# Minibinder variants against an HxlR family regulator

The target is an HxlR family transcriptional regulator from Bacillota.

Target sequence: MCLTLREEIKTKLKNKNFHCEKELTLSIISGKWKVVILWHLGVEGPHRFSDLQRLFENISHKTLSNQLKELIEDGIISRKVYPETPPKVEYSMTDLGYTLLPIIELMFTWGKKRITQLKQEKLI

Starting binder sequence: GEEYVQALVDVLRAGKPAPEEQSEISKVLKRIKRNLSPAEQERIYRRTMRRLRRAARRLPDPARARSFVERVKILFRMLGLVQ

The predicted pose of the binder on its target:
Amino acid sequence: MCLTLREEIKTKLKNKNFHCEKELTLSIISGKWKVVILWHLGVEGPHRFSDLQRLFENISHKTLSNQLKELIEDGIISRKVYPETPPKVEYSMTDLGYTLLPIIELMFTWGKKRITQLKQEKLI
Amino acid sequence: GEEYVQALVDVLRAGKPAPEEQSEISKVLKRIKRNLSPAEQERIYRRTMRRLRRAARRLPDPARARSFVERVKILFRMLGLVQ
């Protein structure tokens, strides 16, 4: 198991500032963008930066870059440069990242059911 | 539909690095979604799981093989190819 974590998360673990394992998971995947990034990488395989940016329409280059950097630092995704002309750069799930896929599936399934209920209730 | 089942068995047996392996799985599953009816998708899922579990027992790295089989199962669900 490769356990790469951002320093702020490592510090919280060392200081025992986490109440439970839920806080660790949330620290790694929380935010507006990360779960959707991981859905596409997990389901569709490797993506270039521009592919990921098109998924969100209104995400800035800086914001997406920061999200990917955090996921890399936490060991969830990796960035690989292929020696082509011009070089191809892809982001992909790591082995650790793939262990999150069941969790991402459940989140998607729950959301899909809820959207259906809201449509049936004519709230959307 | 047997060509899709065999293609996924072939990906398991090839043992390529995870990024390439995922790309190959994704290609097959997208073709299943595009080309087969929901009833056919369900049949292919059941046959795929049976065939992958059988093939996995013959491989030298059982942890990797089990991880592959579970990942394919999850991906069938995430793409809506099975309930």
């Amino acid at each position: 198991m490769c356990l790469t974590l951002r320093e702020e998360i490592k510090t919280k673990l060392k200081n025992k500032n986490f109440h439970c394992e839920k806080e660790l998971t949330l620290s790694i995947i929380s935010g507006k963008w990360k779960v959707v990034i991981l859905w596409h990488l997990g389901v569709e395989g490797p993506h270039r930066f521009s592919d990921l940016q098109r998924l969100f329409e209104n995400i800035s280059h800086k914001t997406l870059s920061n999200q990917l950097k955090e996921l890399i630092e936490d060991g969830i995704i990796s960035r690989k440069v292929y020696p082509e002309t011009p070089p191809k750069v892809e982001y992909s799930m790591t082995d650790l990242g793939y262990t999150l896929l069941p969790i991402i599936e459940l989140m998607f399934t729950w959301g899909k059911k809820r959207i259906t209920q809201l449509k049936q209730e004519k709230l959307i | 539909g047997e060509e899709y089942v065999q293609a996924l068995v072939d990906v398991l047996r090839a043992g390529k690095p995870a990024p390439e392996e995922q790309s190959e799985i994704s290609k097959v599953l997208k073709r299943i979604k595009r080309n087969l009816s929901p009833a056919e998708q369900e049949r292919i899922y059941r046959r795929t799981m049976r065939r992958l579990r059988r093939a996995a027992r013959r491989l030298p790295d059982p942890a990797r093989a089990r991880s592959f089989v579970e990942r394919v199962k999850i991906l069938f669900r995430m793409l809506g190819l099975v309930q």

All structures and outcomes here are computed predictions, with nothing measured experimentally.

## Round 1: Leu75Glu

Leu75Glu, in binder helix 4, ranks lower than the starting design, which remains the incumbent. The leucine rests against target Val43 and Leu101, whereas the glutamate variant cannot be placed reliably on the target. A likely reason is the cost of burying a negative charge between two hydrophobic side chains.

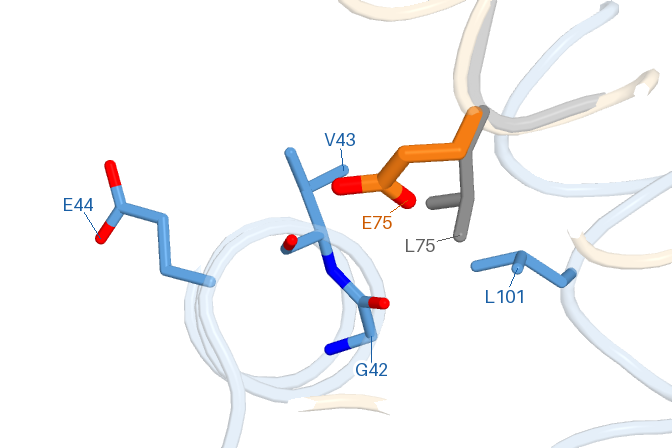
Leu75Glu overlaid on the earlier pose near target Val43 and Leu101, with the old side chain gray, the new one orange and target residues blue. These views use one predicted model apiece and draw its polar contacts as dashes; a bond that most other predictions lack is treated as absent in the text.

## Round 2: Lys30Met

Lys30Met, in helix 2, ranks about level with the incumbent and is not kept. The lysine only grazes target Glu44, and methionine finds no lasting partner. The positive charge appears to contribute little in this background.

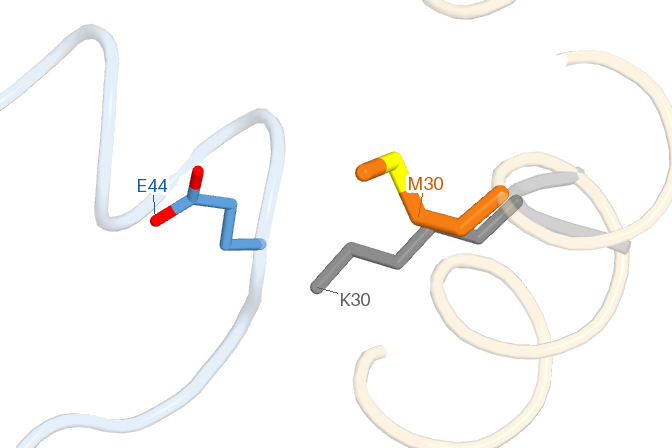
Lys30Met beside target Glu44.

## Round 3: Ser26Val/Met78Leu

With Ser26Val/Met78Leu, the design ranks lower. In the incumbent, Ser26 of helix 2 meets target Glu44, and Met78 of helix 4 nestles among target Trp39, Val43, Leu101 and Glu105. The variant's placement is uncertain. Branched leucine may fit less well than flexible methionine, or valine may be a poor neighbour for a carboxylate, but the pair leaves the cause open.

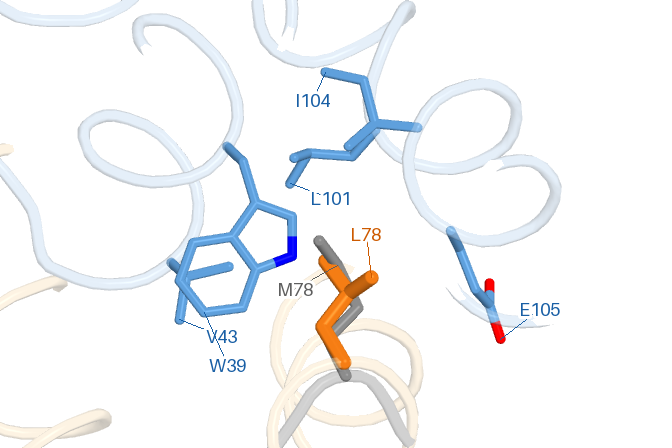
Met78Leu among target Trp39, Val43, Leu101, Ile104 and Glu105.

## Round 4: Gln22Phe/Leu79Ile

Gln22Phe/Leu79Ile ranks lower, so the starting design stays. Binder Gln22, in helix 2, hydrogen-bonds to the backbone of target Gly42 and lies against target Tyr98. Binder Leu79, in helix 4, touches target Val43. No dependable arrangement emerges for the variant. Phenylalanine cannot supply the amide's hydrogen bond, which is a plausible cause, although isoleucine's different branching could also matter.

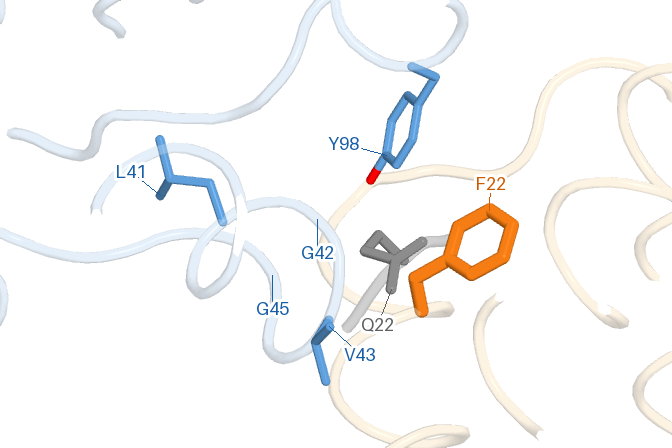
Gln22Phe near target Gly42, Val43 and Tyr98.

## Round 5: Glu2Asp/Leu79Met

The ranking is essentially unchanged by Glu2Asp/Leu79Met, and neither substitution is carried forward. Binder position 2, in helix 1, has no regular contact with the target as either acid. Binder Met79 meets target Val43 just as leucine does, while binder Leu75 loses touch with target Leu101. Position 79 seems to accept another flexible hydrophobic side chain.

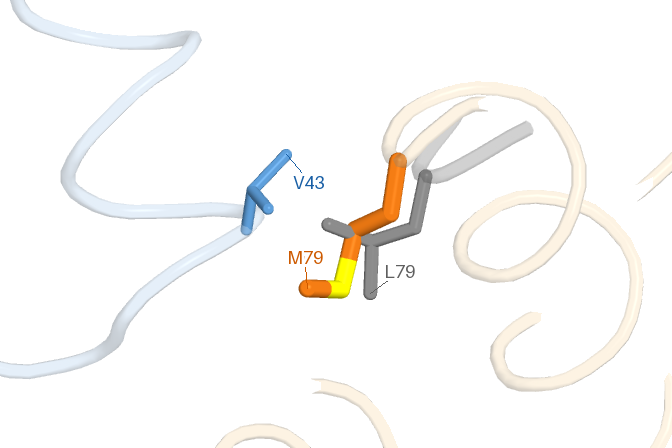
Leu79Met beside target Val43.

## Round 6: Lys73Arg/Ile74Tyr

Lys73Arg/Ile74Tyr, both in helix 4, ranks higher and becomes the incumbent. Neither lysine nor arginine at binder position 73 engages the target consistently. Binder Ile74 lies against target Leu101, Pro102 and Glu105, and tyrosine retains the leucine and proline contacts.

The gains appear on helix 2, where binder Ala18 reaches target Tyr98, binder Pro19 reaches target Pro46, and binder Lys30 forms a salt bridge with target Glu44. Meanwhile, binder Ser26 and Leu75 lose contact with target Glu44 and Leu101, respectively. The aromatic ring may reseat the binder in a way that helps helix 2, though neither substitution is tested alone.

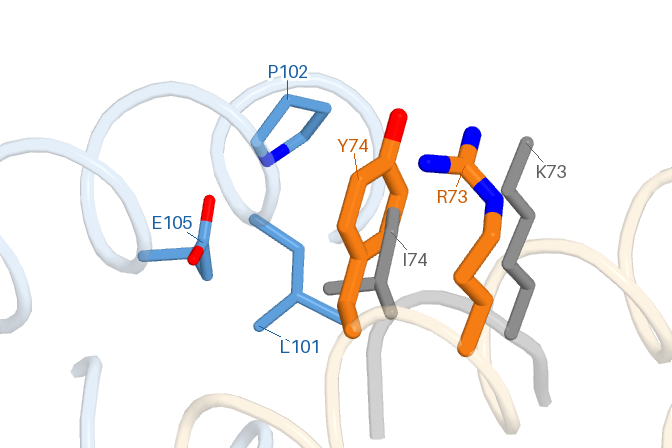
Lys73Arg/Ile74Tyr with target Leu101, Pro102 and Glu105.

## Round 7: Pro19Lys/Leu79Phe

Pro19Lys/Leu79Phe ranks far lower than the new incumbent. Binder Pro19 sits against target Pro46, Ser92 and Tyr98, and binder Leu79 against target Val43. Once both are replaced, the complex is poorly defined. A long, charged lysine may not suit the surface that compact proline covers, and phenylalanine may be too bulky at position 79. Either could account for the drop.

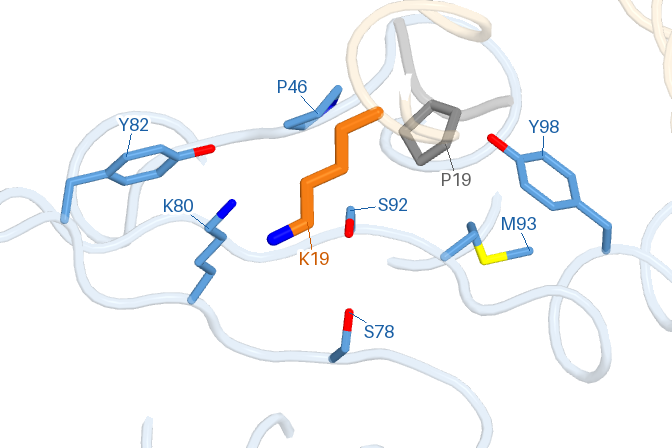
Pro19Lys near target Pro46, Lys80, Ser92 and Tyr98.

## Round 8: Lys30Asn/Leu75Phe

Combining Lys30Asn/Leu75Phe gives a design that ranks far lower. The incumbent uses Lys30 for its salt bridge to target Glu44 and Leu75 to touch target Val43, while the variant has no trustworthy binding geometry. Asparagine lacks the charge for that bridge, and a phenyl ring may crowd the space between helix 4 and the target.

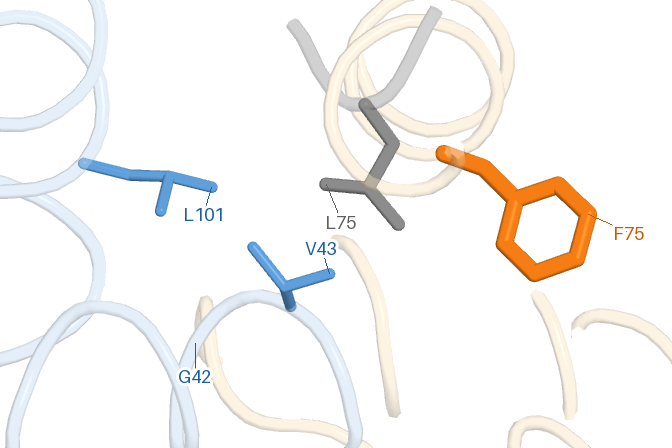
Leu75Phe overlaid on the earlier pose, with target Gly42, Val43 and Leu101.

## Round 9: Ala18Asn/Tyr74Trp

The Ala18Asn/Tyr74Trp variant ranks far lower and is dropped. Before the change, binder Ala18 contacts target Tyr98, and binder Tyr74 covers target Leu101 and Pro102. Afterwards, the placement is too uncertain to assign contacts. Tryptophan's wider ring system might overfill the site, or polar asparagine might be a poor replacement for a methyl group against an aromatic ring.

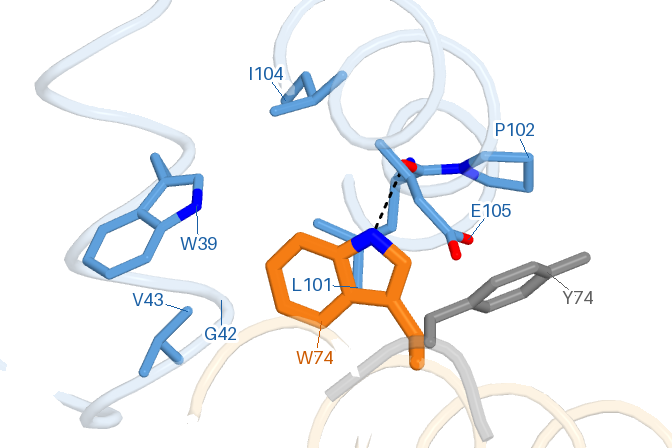
Tyr74Trp among target Gly42, Val43, Leu101, Pro102 and Glu105.

## Round 10: Lys30Asp/Leu75Phe

Lys30Asp/Leu75Phe ranks far lower than the incumbent. The contacts at stake are again those with target Glu44 and Val43, and the binder fails to settle into a clear position. Aspartate puts a negative charge where lysine paired with an acid, so repulsion is possible. Phenylalanine is shared with round 8, which casts suspicion on bulk at position 75, but both rounds also remove the lysine.

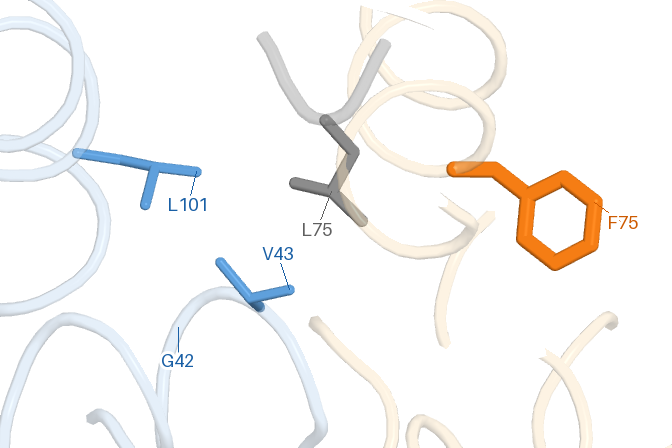
Leu75Phe superimposed on the earlier pose beside target Gly42, Val43 and Leu101.

## Round 11: Gln22Leu/Met78Arg

With Gln22Leu/Met78Arg, the design ranks far lower. Leucine cannot reproduce the hydrogen bond from binder Gln22 to the backbone of target Gly42. Arginine brings a charge to the largely hydrophobic site that binder Met78 occupies beside target Trp39, Val43 and Leu101, albeit with target Glu105 nearby. Either mismatch could explain why no credible complex is predicted.

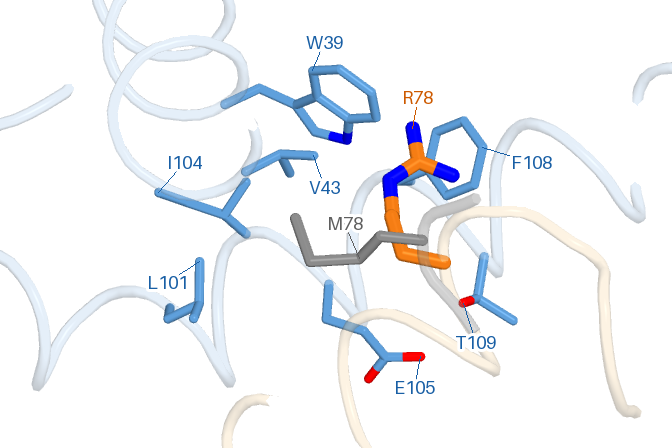
Met78Arg overlaid on the earlier pose among target Trp39, Val43, Leu101, Glu105 and Phe108.

## Round 12: Leu75Ser

Leu75Ser ranks far higher and joins Arg73 and Tyr74 in the incumbent. Leucine rests on target Val43 while serine only brushes it, so the direct contact does not explain the gain.

Elsewhere, binder Gln22 adds a hydrogen bond to the backbone of target Val43, and binder Ser26 regains target Glu44. Binder Tyr74 and Met78 give up target Pro102 and Leu101, respectively, and binder Glu70 comes close to the like-charged target Glu105. A small, neutral residue at position 75 may let both helices settle more favorably. That reading fits the lower ranks of the variants carrying charged glutamate or bulky phenylalanine there.

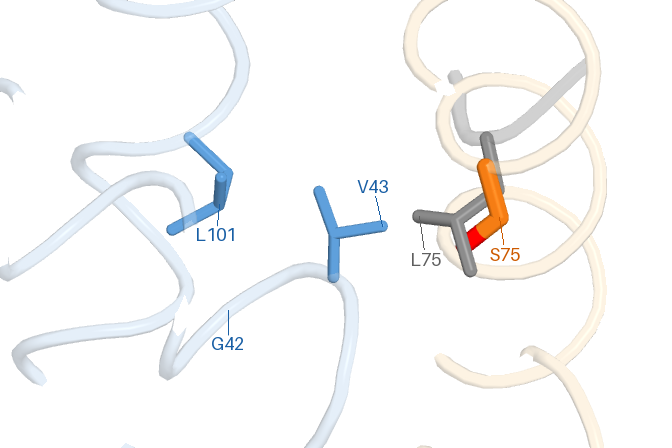
Leu75Ser with target Gly42, Val43 and Leu101.

## Round 13: Gln22Tyr

On its own, Gln22Tyr ranks far lower. The incumbent's glutamine hydrogen-bonds to the backbone of target Gly42 and Val43 while leaning on target Tyr98, and the tyrosine variant has no well-defined position. A slim amide probably reaches that backbone in a way a rigid ring cannot, even one with a hydroxyl. The paired substitutions to phenylalanine and leucine are consistent with this.

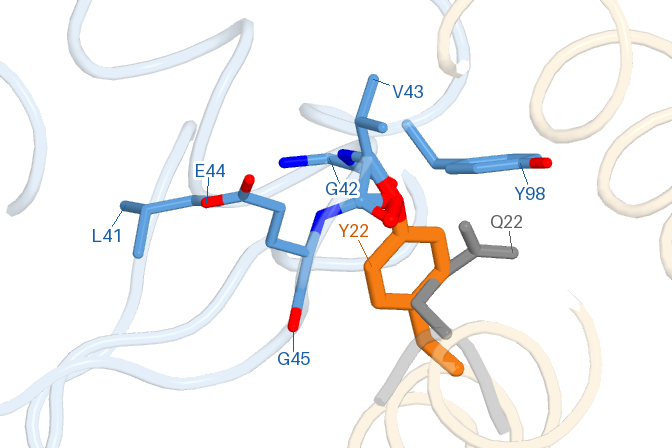
Gln22Tyr near target Gly42, Val43 and Tyr98.

## Round 14: Met78Ile

Met78Ile ranks far lower, leaving the incumbent in place. Methionine spans target Trp39, Val43, Ile104, Glu105 and Phe108, and isoleucine keeps these except Ile104 and Phe108. Binder Arg73 also loses a salt bridge to target Glu105, and binder Tyr74 a hydrogen bond to the backbone of target Gly42.

Binder Arg71, Tyr74 and Leu79 pick up target Leu101, Pro102 and Trp39, respectively, and binder Glu70 is no longer close to target Glu105, yet these shifts do not compensate. Methionine's long, unbranched reach seems to matter, as the leucine variant in round 3 also suggests.

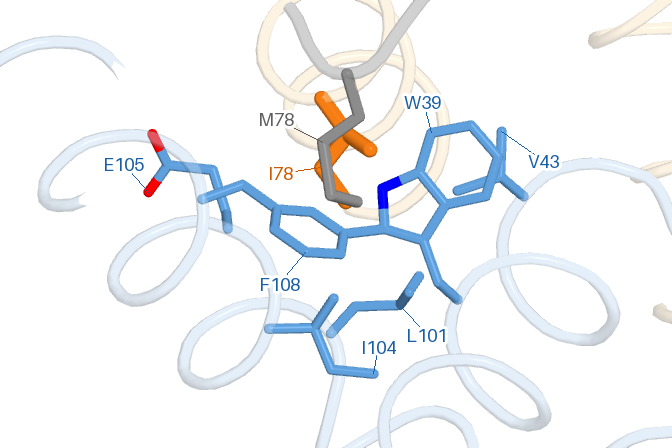
Met78Ile among target Trp39, Val43, Ile104, Glu105 and Phe108.

## Round 15: Glu70Ile/Arg71Asn

The helix 4 pair Glu70Ile/Arg71Asn ranks far lower. In the incumbent, Glu70 lies near target Glu105 and Arg71 lies against target Tyr98; the variant's contacts cannot be resolved. Removing a like charge might be expected to help, so shortening the arginine is a reasonable suspect, but isoleucine could carry its own cost.

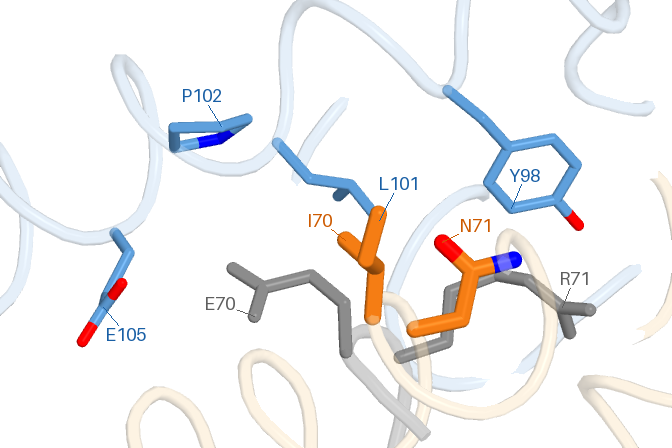
Glu70Ile/Arg71Asn with target Tyr98, Leu101, Pro102 and Glu105.

## Round 16: Ala18Trp/Lys30Ser

Ala18Trp/Lys30Ser ranks far lower and is not adopted. Binder Ala18 fits against target Tyr98, and binder Lys30 lies along target Glu44 and pairs with its charge. The variant yields no convincing placement. Tryptophan may be too large for the alanine's space, and serine cannot keep the salt bridge, but their effects are not separated.

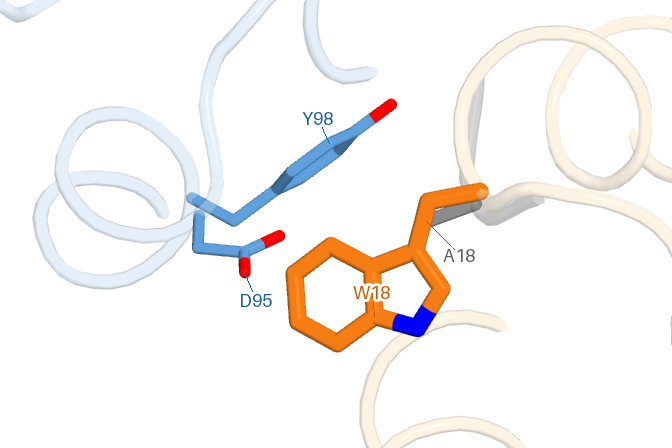
Ala18Trp near target Asp95 and Tyr98.

## The resulting design

The best design is the round 12 incumbent, Lys73Arg/Ile74Tyr/Leu75Ser, which ranks far higher than the start and has a confidently predicted interface.

Final binder sequence: GEEYVQALVDVLRAGKPAPEEQSEISKVLKRIKRNLSPAEQERIYRRTMRRLRRAARRLPDPARARSFVERVRYSFRMLGLVQ

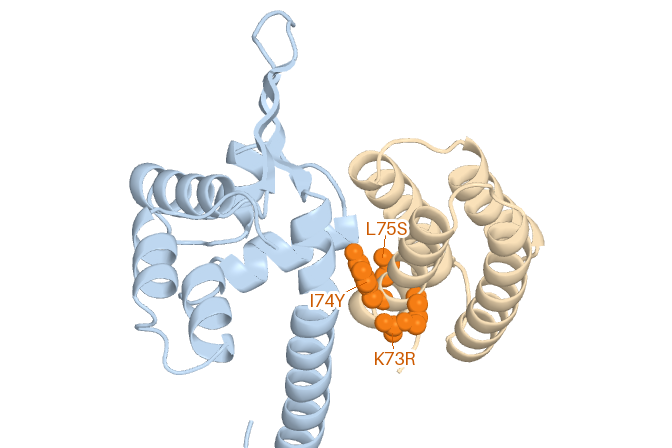
The whole final complex, with the target pale blue, the binder pale orange and the side chains that differ from the start as orange spheres.

## What the predictions favor

Binder helices 2 and 4 carry the modelled interface, and single substitutions give the clearest preferences. The predictions favor glutamine at position 22 for hydrogen bonds to the backbone of target Gly42 and Val43. At 78 they favor methionine, which extends from target Trp39 and Val43 to Ile104 and Phe108. At 75 they favor small, neutral serine, even though leucine touches the target more.

Support for other positions rests mainly on paired substitutions and modelled contacts. Binder Tyr74 covers target Val43 and Leu101 and hydrogen-bonds to the backbone of target Gly42. Compact binder Ala18 and Pro19 fit the surface formed by target Tyr98, Pro46 and Ser92, with binder Arg71 also against that tyrosine. Leucine or methionine at 79 suits target Val43. Positive side chains match the target's acids: binder Arg73 and Arg77 pair with target Glu105, and binder Lys30 with target Glu44, although that lysine is dispensable in the starting design.

For predicted binding, avoid replacing the amide at 22 with a ring or hydrophobic group, putting branched or charged residues at 78, and placing bulk or negative charge at 75. Tryptophan at 18 or 74, lysine at 19 and phenylalanine at 79 also warrant caution, though each appears only alongside another substitution.